Interviewer: What is the target?

Designer: YhcF, a DNA-binding transcriptional regulator of the GntR family, from Bacillota. The site is mostly helical, with some loops, and mixes hydrophobic and charged side chains.

Interviewer: The target sequence is: MTSDFNEGLTIYRQIALTIEDSILEGILKPEERLSSLRESAVEMEVNINTIMKAYHLLESENILIKKRGLGFFVSPDSIDIIQQKRRKVFFQQTLPNISKTMKLLGIQVDELIHSLKKEP

The starting nanobody is: QVQLVESGGGVVQAGGSLRLSCAASGSISNASVVAWYRQAPGNVRRLVAAIILSTNEINYEDSVRGRFTISRDNAENTVSLQMNSLKPEDTAIYYCNVVSPDKEKSILRLSWGQGTQVTVSS

This is the structural model for those sequences.
């Protein structure tokens, strides 16, 4: 339990999630080169192994591609891959939890729709 | 770049409560995760609690679950850690951090606050 929680929210996971969000927001574009492991470790003041774990996690999910001698790049398929993963989590976990809360608070679906439309 | 400042630390007796606050000088909304870590004397810095800003998913270390509550206030650009039922083993320097993108796109920044001391006496 403790080790699973810590691994899920360690610094390398924070880095990986930030890279994913940067890709979704258009800050990092498909085919763009990421900073080297050494450059990233210096800038972020973390152990190079921490950067390596984050980059390898994203590579294992085909979000990043390592090109020998050239470094790590944003996969052309990255946006689609991240969106499919996040949508699955949203509909399978996030939305059911919201539904539970709505039942406990007596919130009707129409109330939720009205609130969402007021938040552009 | 984001600068973080922790506040709210102090000395309390076991069973007491403290509320830590992490204030950001830049936009915390660009961060994907905001986390609280702690470092006890002679030990490494360990995760305590984190909030994933895109989903509002909250995760706690097992030893603080049910006692600590992390929350976010977007209007004040802060993240807080409410610590109840404090124990001597909670004694540590508490740090908040974020990882955020840089304007240069290929650079991420890990920002830590200066830390705030929490001391729980028995």
């Amino acid at each position: 339990m403790t080790s699973d929680f810590n691994e899920g929210l360690t610094i390398y996971r924070q880095i990986a999630l930030t890279i994913e969000d940067s890709i979704l927001e258009g800050i990092l574009k498909p085919e763009e080169r990421l900073s080297s492991l050494r450059e990233s470790a210096v800038e972020m003041e973390v152990n190079i192994n921490t950067i390596m774990k984050a980059y390898h996690l994203l590579e294992s999910e085909n979000i990043l591609i390592k090109k020998r001698g050239l470094g790590f790049f944003v996969s052309p398929d990255s946006i689609d891959i991240i969106q499919q993963k996040r949508r699955k989590v949203f509909f399978q976990q996030t939305l059911p939890n919201i539904s539970k809360t709505m039942k406990l608070l007596g919130i009707q679906v129409d109330e939720l729709i009205h609130s969402l439309k007021k938040e552009p | 770049q984001v600068q973080l400042v922790e506040s709210g630390g102090g000395v309390v007796q076991a069973g007491g409560s403290l509320r830590l606050s992490c204030a950001a000088s830049g936009s915390i909304s660009n961060a994907s995760v905001v986390a609280w870590y702690r470092q006890a004397p002679g030990n490494v810095r360990r995760l305590v609690a984190a909030i994933i800003l895109s989903t509002n998913e909250i995760n706690y270390e097992d030893s603080v679950r049910g006692r600590f509550t992390i929350s976010r206030d977007n209007a004040e650009n802060t993240v807080s850690l409410q610590m109840n039922s404090l124990k001597p083993e909670d004694t540590a320097i508490y740090y908040c951090n974020v990882v955020s993108p840089d304007k240069e796109k290929s650079i991420l920044r890990l920002s830590w606050g200066q830390g705030t001391q929490v001391t729980v006496s028995s």

How should I read the results?

Designer: Every structure here is a computer model, and every effect on binding is predicted from those models, not measured. Numbering runs sequentially along each chain, without an antibody scheme.

Interviewer: The start is our current lead. What does L110K, in CDR3, do?

Designer: It ranks far worse. The binder's L110 rests against target I11 and M44, and with lysine no reliable pose emerges. A charge probably suits that hydrophobic patch poorly.

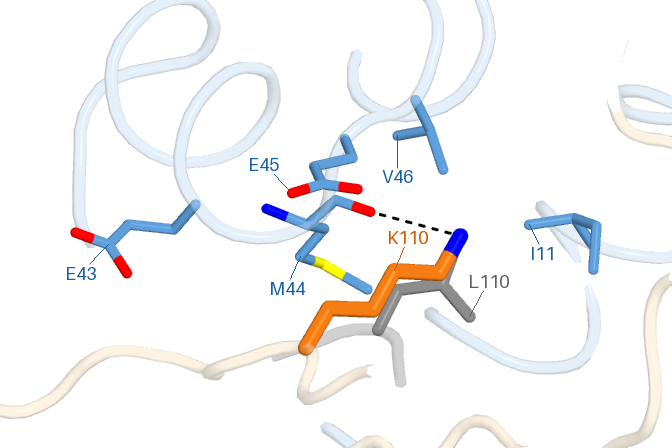
L110K near target I11, M44 and V46, with the old side chain gray, the new one orange and target residues blue. Here and below, any dashes link polar atoms that lie close in one sampled model; some don't hold up in repeat predictions, and the text doesn't count them.

Interviewer: And L110S?

Designer: The modelled interaction gets much weaker, again without a dependable pose. Serine is small and polar, so it presumably cannot replace leucine's packing.

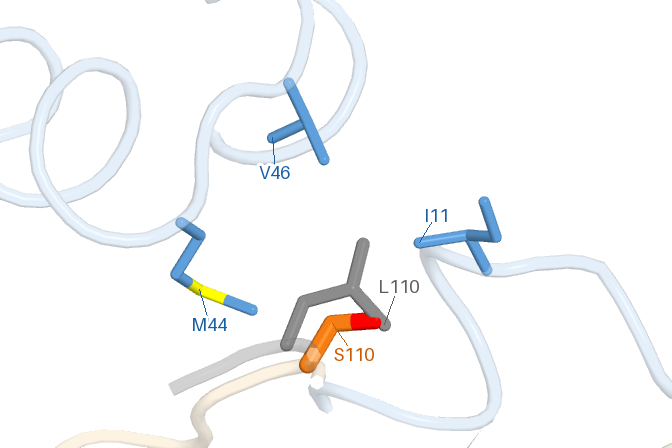
L110S laid onto the earlier design's pose, beside target I11, M44 and V46.

Interviewer: What about S100K, in the same loop?

Designer: That candidate ranks worse. Either side chain only grazes target T18, so lysine adds little. Meanwhile, binder V99 loses target Q14, and binder L110 loses target I11.

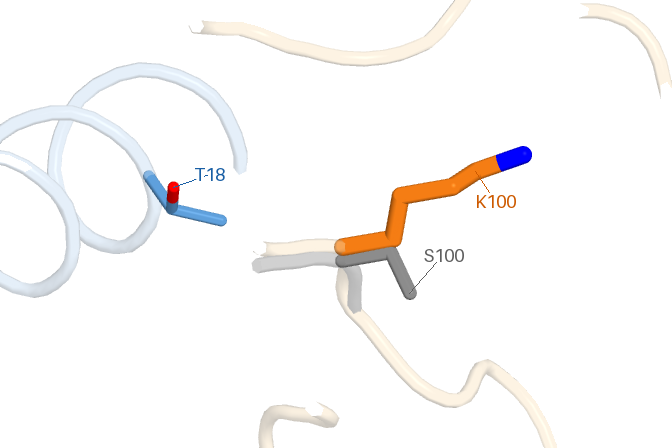
S100K beside target T18.

Interviewer: Next door, what does P101Y do?

Designer: The modelled interaction gets stronger, making this the current lead. Proline touches target I27, while tyrosine reaches L28 too, plausibly because its ring covers more hydrophobic surface. The pose also shifts. In CDR1, S32 loses target L17, T18 and D21, but A31 meets target D21 and S22, and V33 gains a backbone hydrogen bond to target Q14.

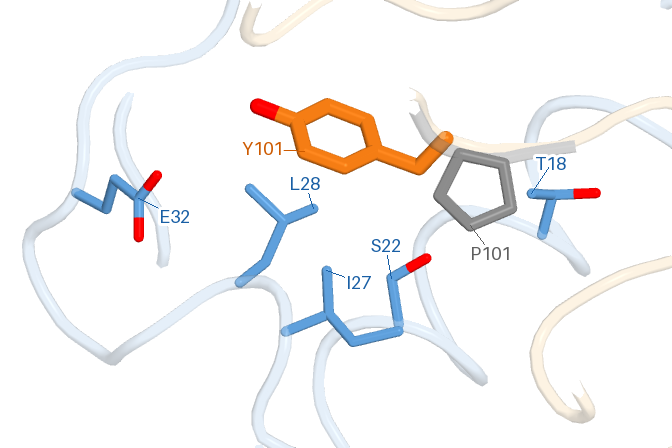
P101Y with target I27, L28 and their surroundings.

Interviewer: With Y101 in place, how does L110V fare?

Designer: It ranks far worse. Valine keeps target M44 and picks up V46 but loses I11, and binder V99 comes off M44. Being hydrophobic is apparently insufficient here, and valine may be too short.

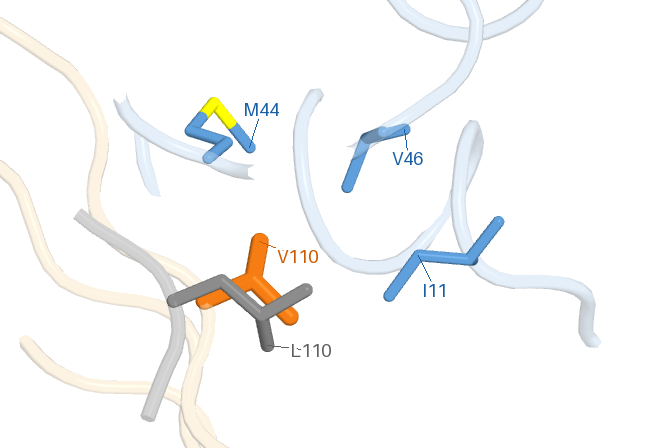
L110V among target I11, M44 and V46.

Interviewer: What happens with V99P?

Designer: The modelled interaction becomes much weaker, and the binder cannot be placed with confidence. Its V99 nestles among target Q14, I15, T18 and M44, with a backbone hydrogen bond to T18. Proline lacks a backbone NH and restricts the loop, and either could disturb that fit.

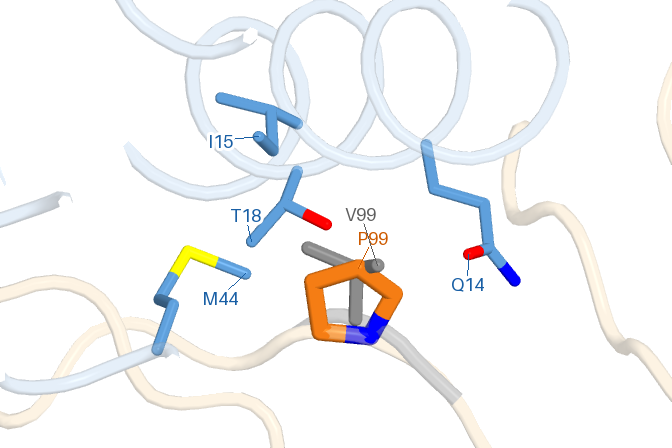
V99P with target Q14, I15, T18 and M44.

Interviewer: How about L110I?

Designer: It ranks worse. Isoleucine still touches target I11 and M44, so those contacts don't explain the drop. Elsewhere, CDR2 gains contacts, while framework Y37 loses target T10 and framework R45 loses its salt bridge to target E7. Branching nearer the backbone may alter how the binder sits.

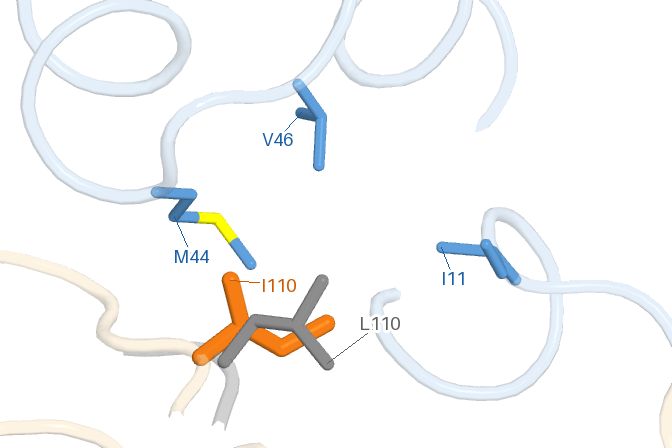
L110I beside target I11, M44 and V46.

Interviewer: Moving to CDR2, what does S54K do?

Designer: This candidate ranks far worse and yields no trustworthy pose. The binder's serine hydrogen-bonds to target D21. Lysine might seem suited to an acidic neighbor, but a long side chain probably cannot reproduce that close geometry.

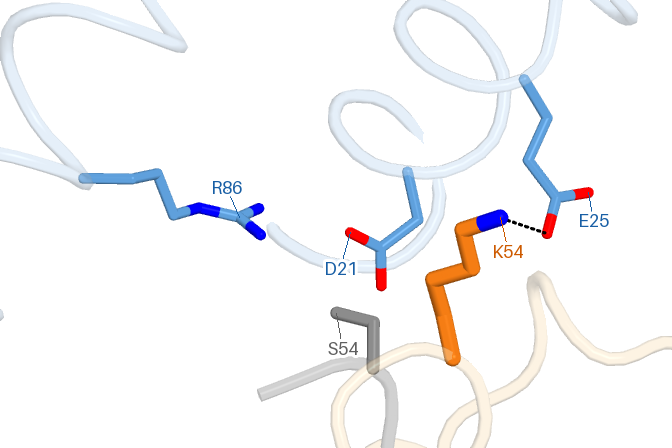
S54K near target D21, E25 and R86.

Interviewer: And V99I, back in CDR3?

Designer: The modelled interaction is about unchanged, so the current lead keeps valine. Isoleucine meets the same target residues, Q14, I15, T18 and M44, but without the backbone hydrogen bond. Contacts elsewhere come and go, and the extra carbon brings no clear benefit.

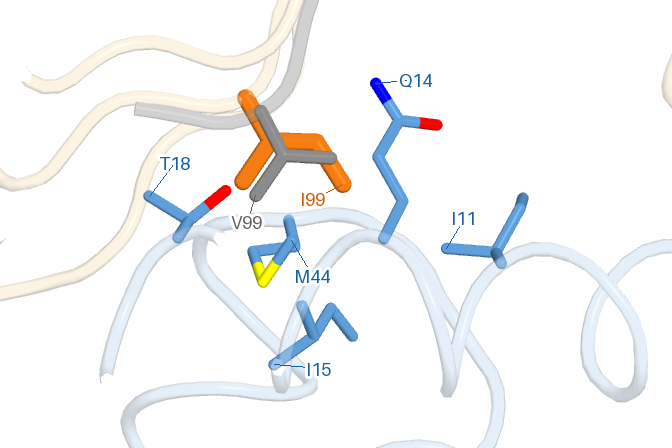
V99I among target Q14, I15, T18 and M44.

Interviewer: What about E57F, in CDR2?

Designer: It ranks worse. Glutamate only brushes target V89, whereas phenylalanine lies against both R86 and V89. However, binder R45 loses its salt bridge to target E7, and the swap removes a negative charge near R86. Those losses may outweigh the packing.

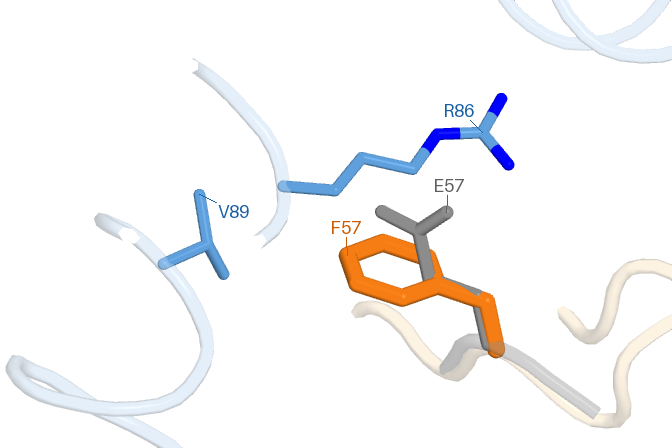
E57F by target R86 and V89, with the old binder laid onto the new pose.

Interviewer: In CDR3, how does S106D do?

Designer: The modelled interaction gets far weaker, with no convincing pose. Binder S106 makes a backbone hydrogen bond to target S35. Aspartate could in principle keep it, so I suspect the charge, given nearby acidic target residues such as E32.

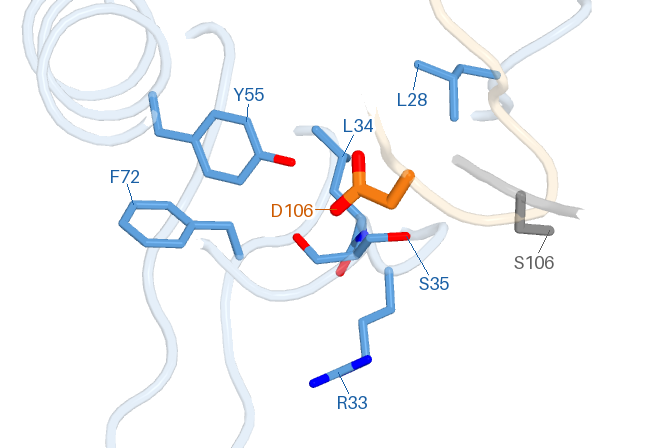
S106D laid onto the earlier design's pose, near target R33, L34 and S35.

Interviewer: And S106N?

Designer: That ranks better and becomes the current lead. Asparagine gives up the hydrogen bond and only skims target R33, L34 and S35, so its own contacts don't explain the gain. The pose shifts: binder Y101 leaves target I27 and hydrogen-bonds to the S35 backbone, and binder A31 and S54 reach target E25. Binder L110 loses target I11, and the salt bridge to target E7 goes. The benefit may come from this overall rearrangement.

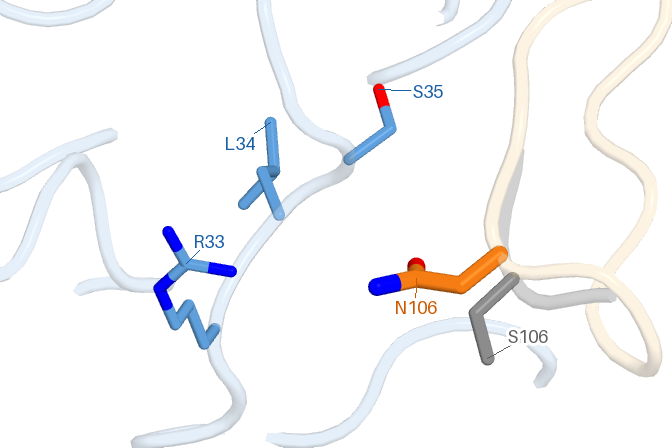
S106N alongside target R33, L34 and S35.

Interviewer: With Y101 and N106 carried forward, what does L108K do?

Designer: It ranks far worse, and the model finds no credible pose. Binder L108 sits against target I15, S40 and M44, with a backbone hydrogen bond to S40. Lysine would probably bury a charge in that largely hydrophobic spot.

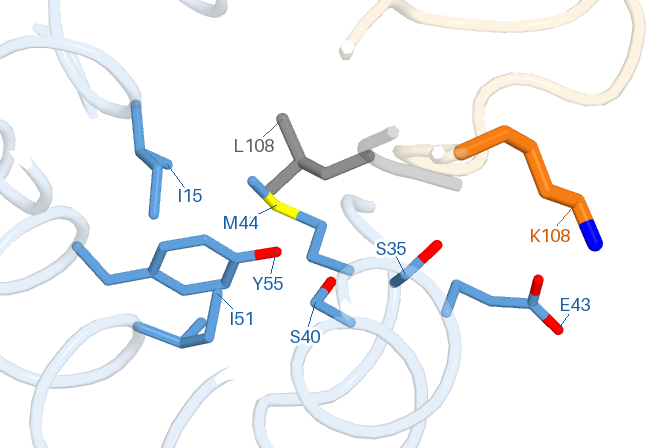
L108K with target I15, S40, M44 and their neighbors.

Interviewer: What about K103W, also in CDR3?

Designer: The modelled interaction weakens. The binder's lysine both leans on target I27 and forms a salt bridge with E32. Tryptophan keeps only the packing, which suggests the charge matters. Binder S54 also loses target E25.

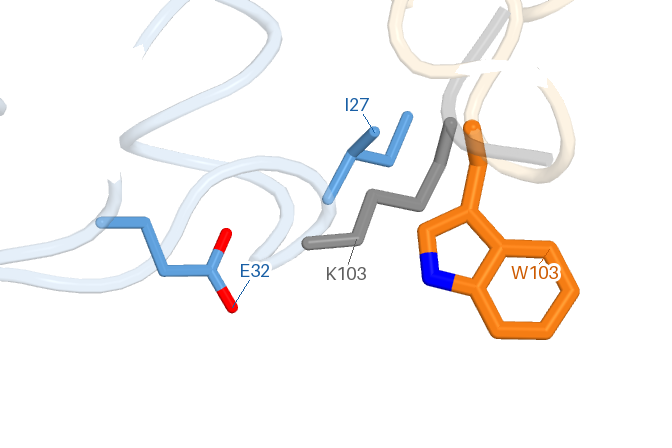
K103W beside target I27 and E32.

Interviewer: How does N106Q compare?

Designer: It ranks worse. Where asparagine makes only light contact, the longer glutamine hydrogen-bonds to target E32. But binder Y101 returns to target I27 and loses its bond to S35, while binder L108 loses target I15 and binder S54 loses target E25. The new bond seems to cost the surrounding fit.

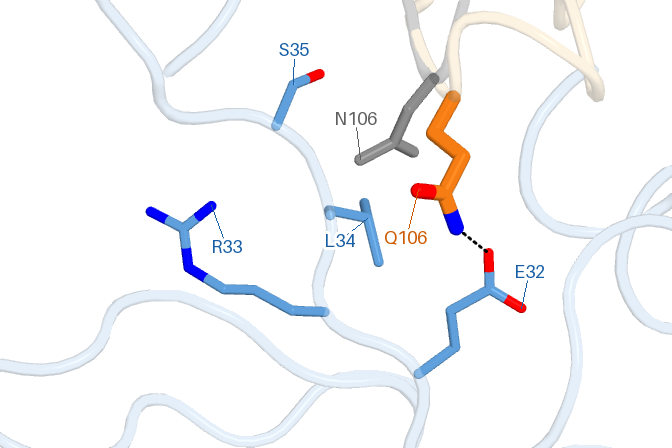
N106Q near target E32, R33, L34 and S35.

Interviewer: What does L110I do in this current lead?

Designer: Here too it ranks worse. Leucine and isoleucine both touch target M44, and the only loss is between binder I107 and target E39. The contacts say little, though a preference for leucine's shape fits every swap at this position.

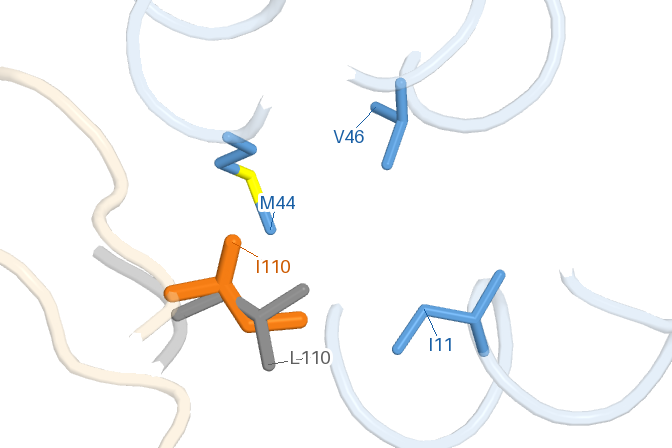
L110I in the N106 background, near target I11, M44 and V46.

Interviewer: And S54R, in CDR2?

Designer: The modelled interaction gets weaker. Arginine lies along target D21, L24 and E25 and forms a salt bridge with E25, but serine's hydrogen bond to D21 is gone. In CDR1, A31 loses target E25, and V33 loses target T18 and its backbone bond to Q14. As with lysine, a long side chain seems to fit poorly.

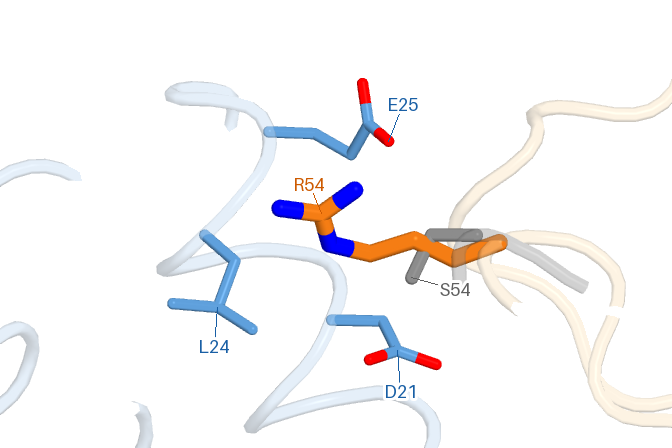
S54R with target D21, L24 and E25.

Interviewer: Which design comes out best overall?

Designer: The one carrying P101Y and S106N. It ranks far better than the start, and its predicted interface is moderately confident.

Its sequence is: QVQLVESGGGVVQAGGSLRLSCAASGSISNASVVAWYRQAPGNVRRLVAAIILSTNEINYEDSVRGRFTISRDNAENTVSLQMNSLKPEDTAIYYCNVVSYDKEKNILRLSWGQGTQVTVSS

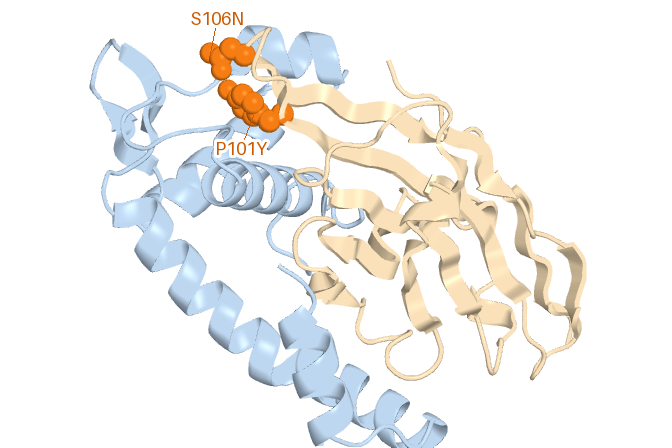
The whole final complex, with the target pale blue, the binder pale orange and side chains that differ from the start as orange spheres.

Interviewer: So what does this target want from a binder?

Designer: The predictions favor a hydrophobic CDR3 core around target I15 and M44: valine or isoleucine at binder position 99, and leucine at 108 and 110. Around that core, they favor tyrosine at 101 against target L28 and S35, lysine at 103 for target E32, and asparagine at 106. In CDR2, they prefer serine at 54 for target D21, and glutamate at 57, which pairs with target R86 in the final model.

Other binder contacts go untested: V33, Y37 and N97 hydrogen-bond to target Q14, Y37 and W112 cover target I11, and R109 pairs with target E43.

The predictions argue against charge in the hydrophobic core, proline at binder position 99, lysine at 100, aspartate at 106 and long basic side chains at 54. They also warn against judging a swap by its own new contacts, since the rest of the interface can lose more than it gains.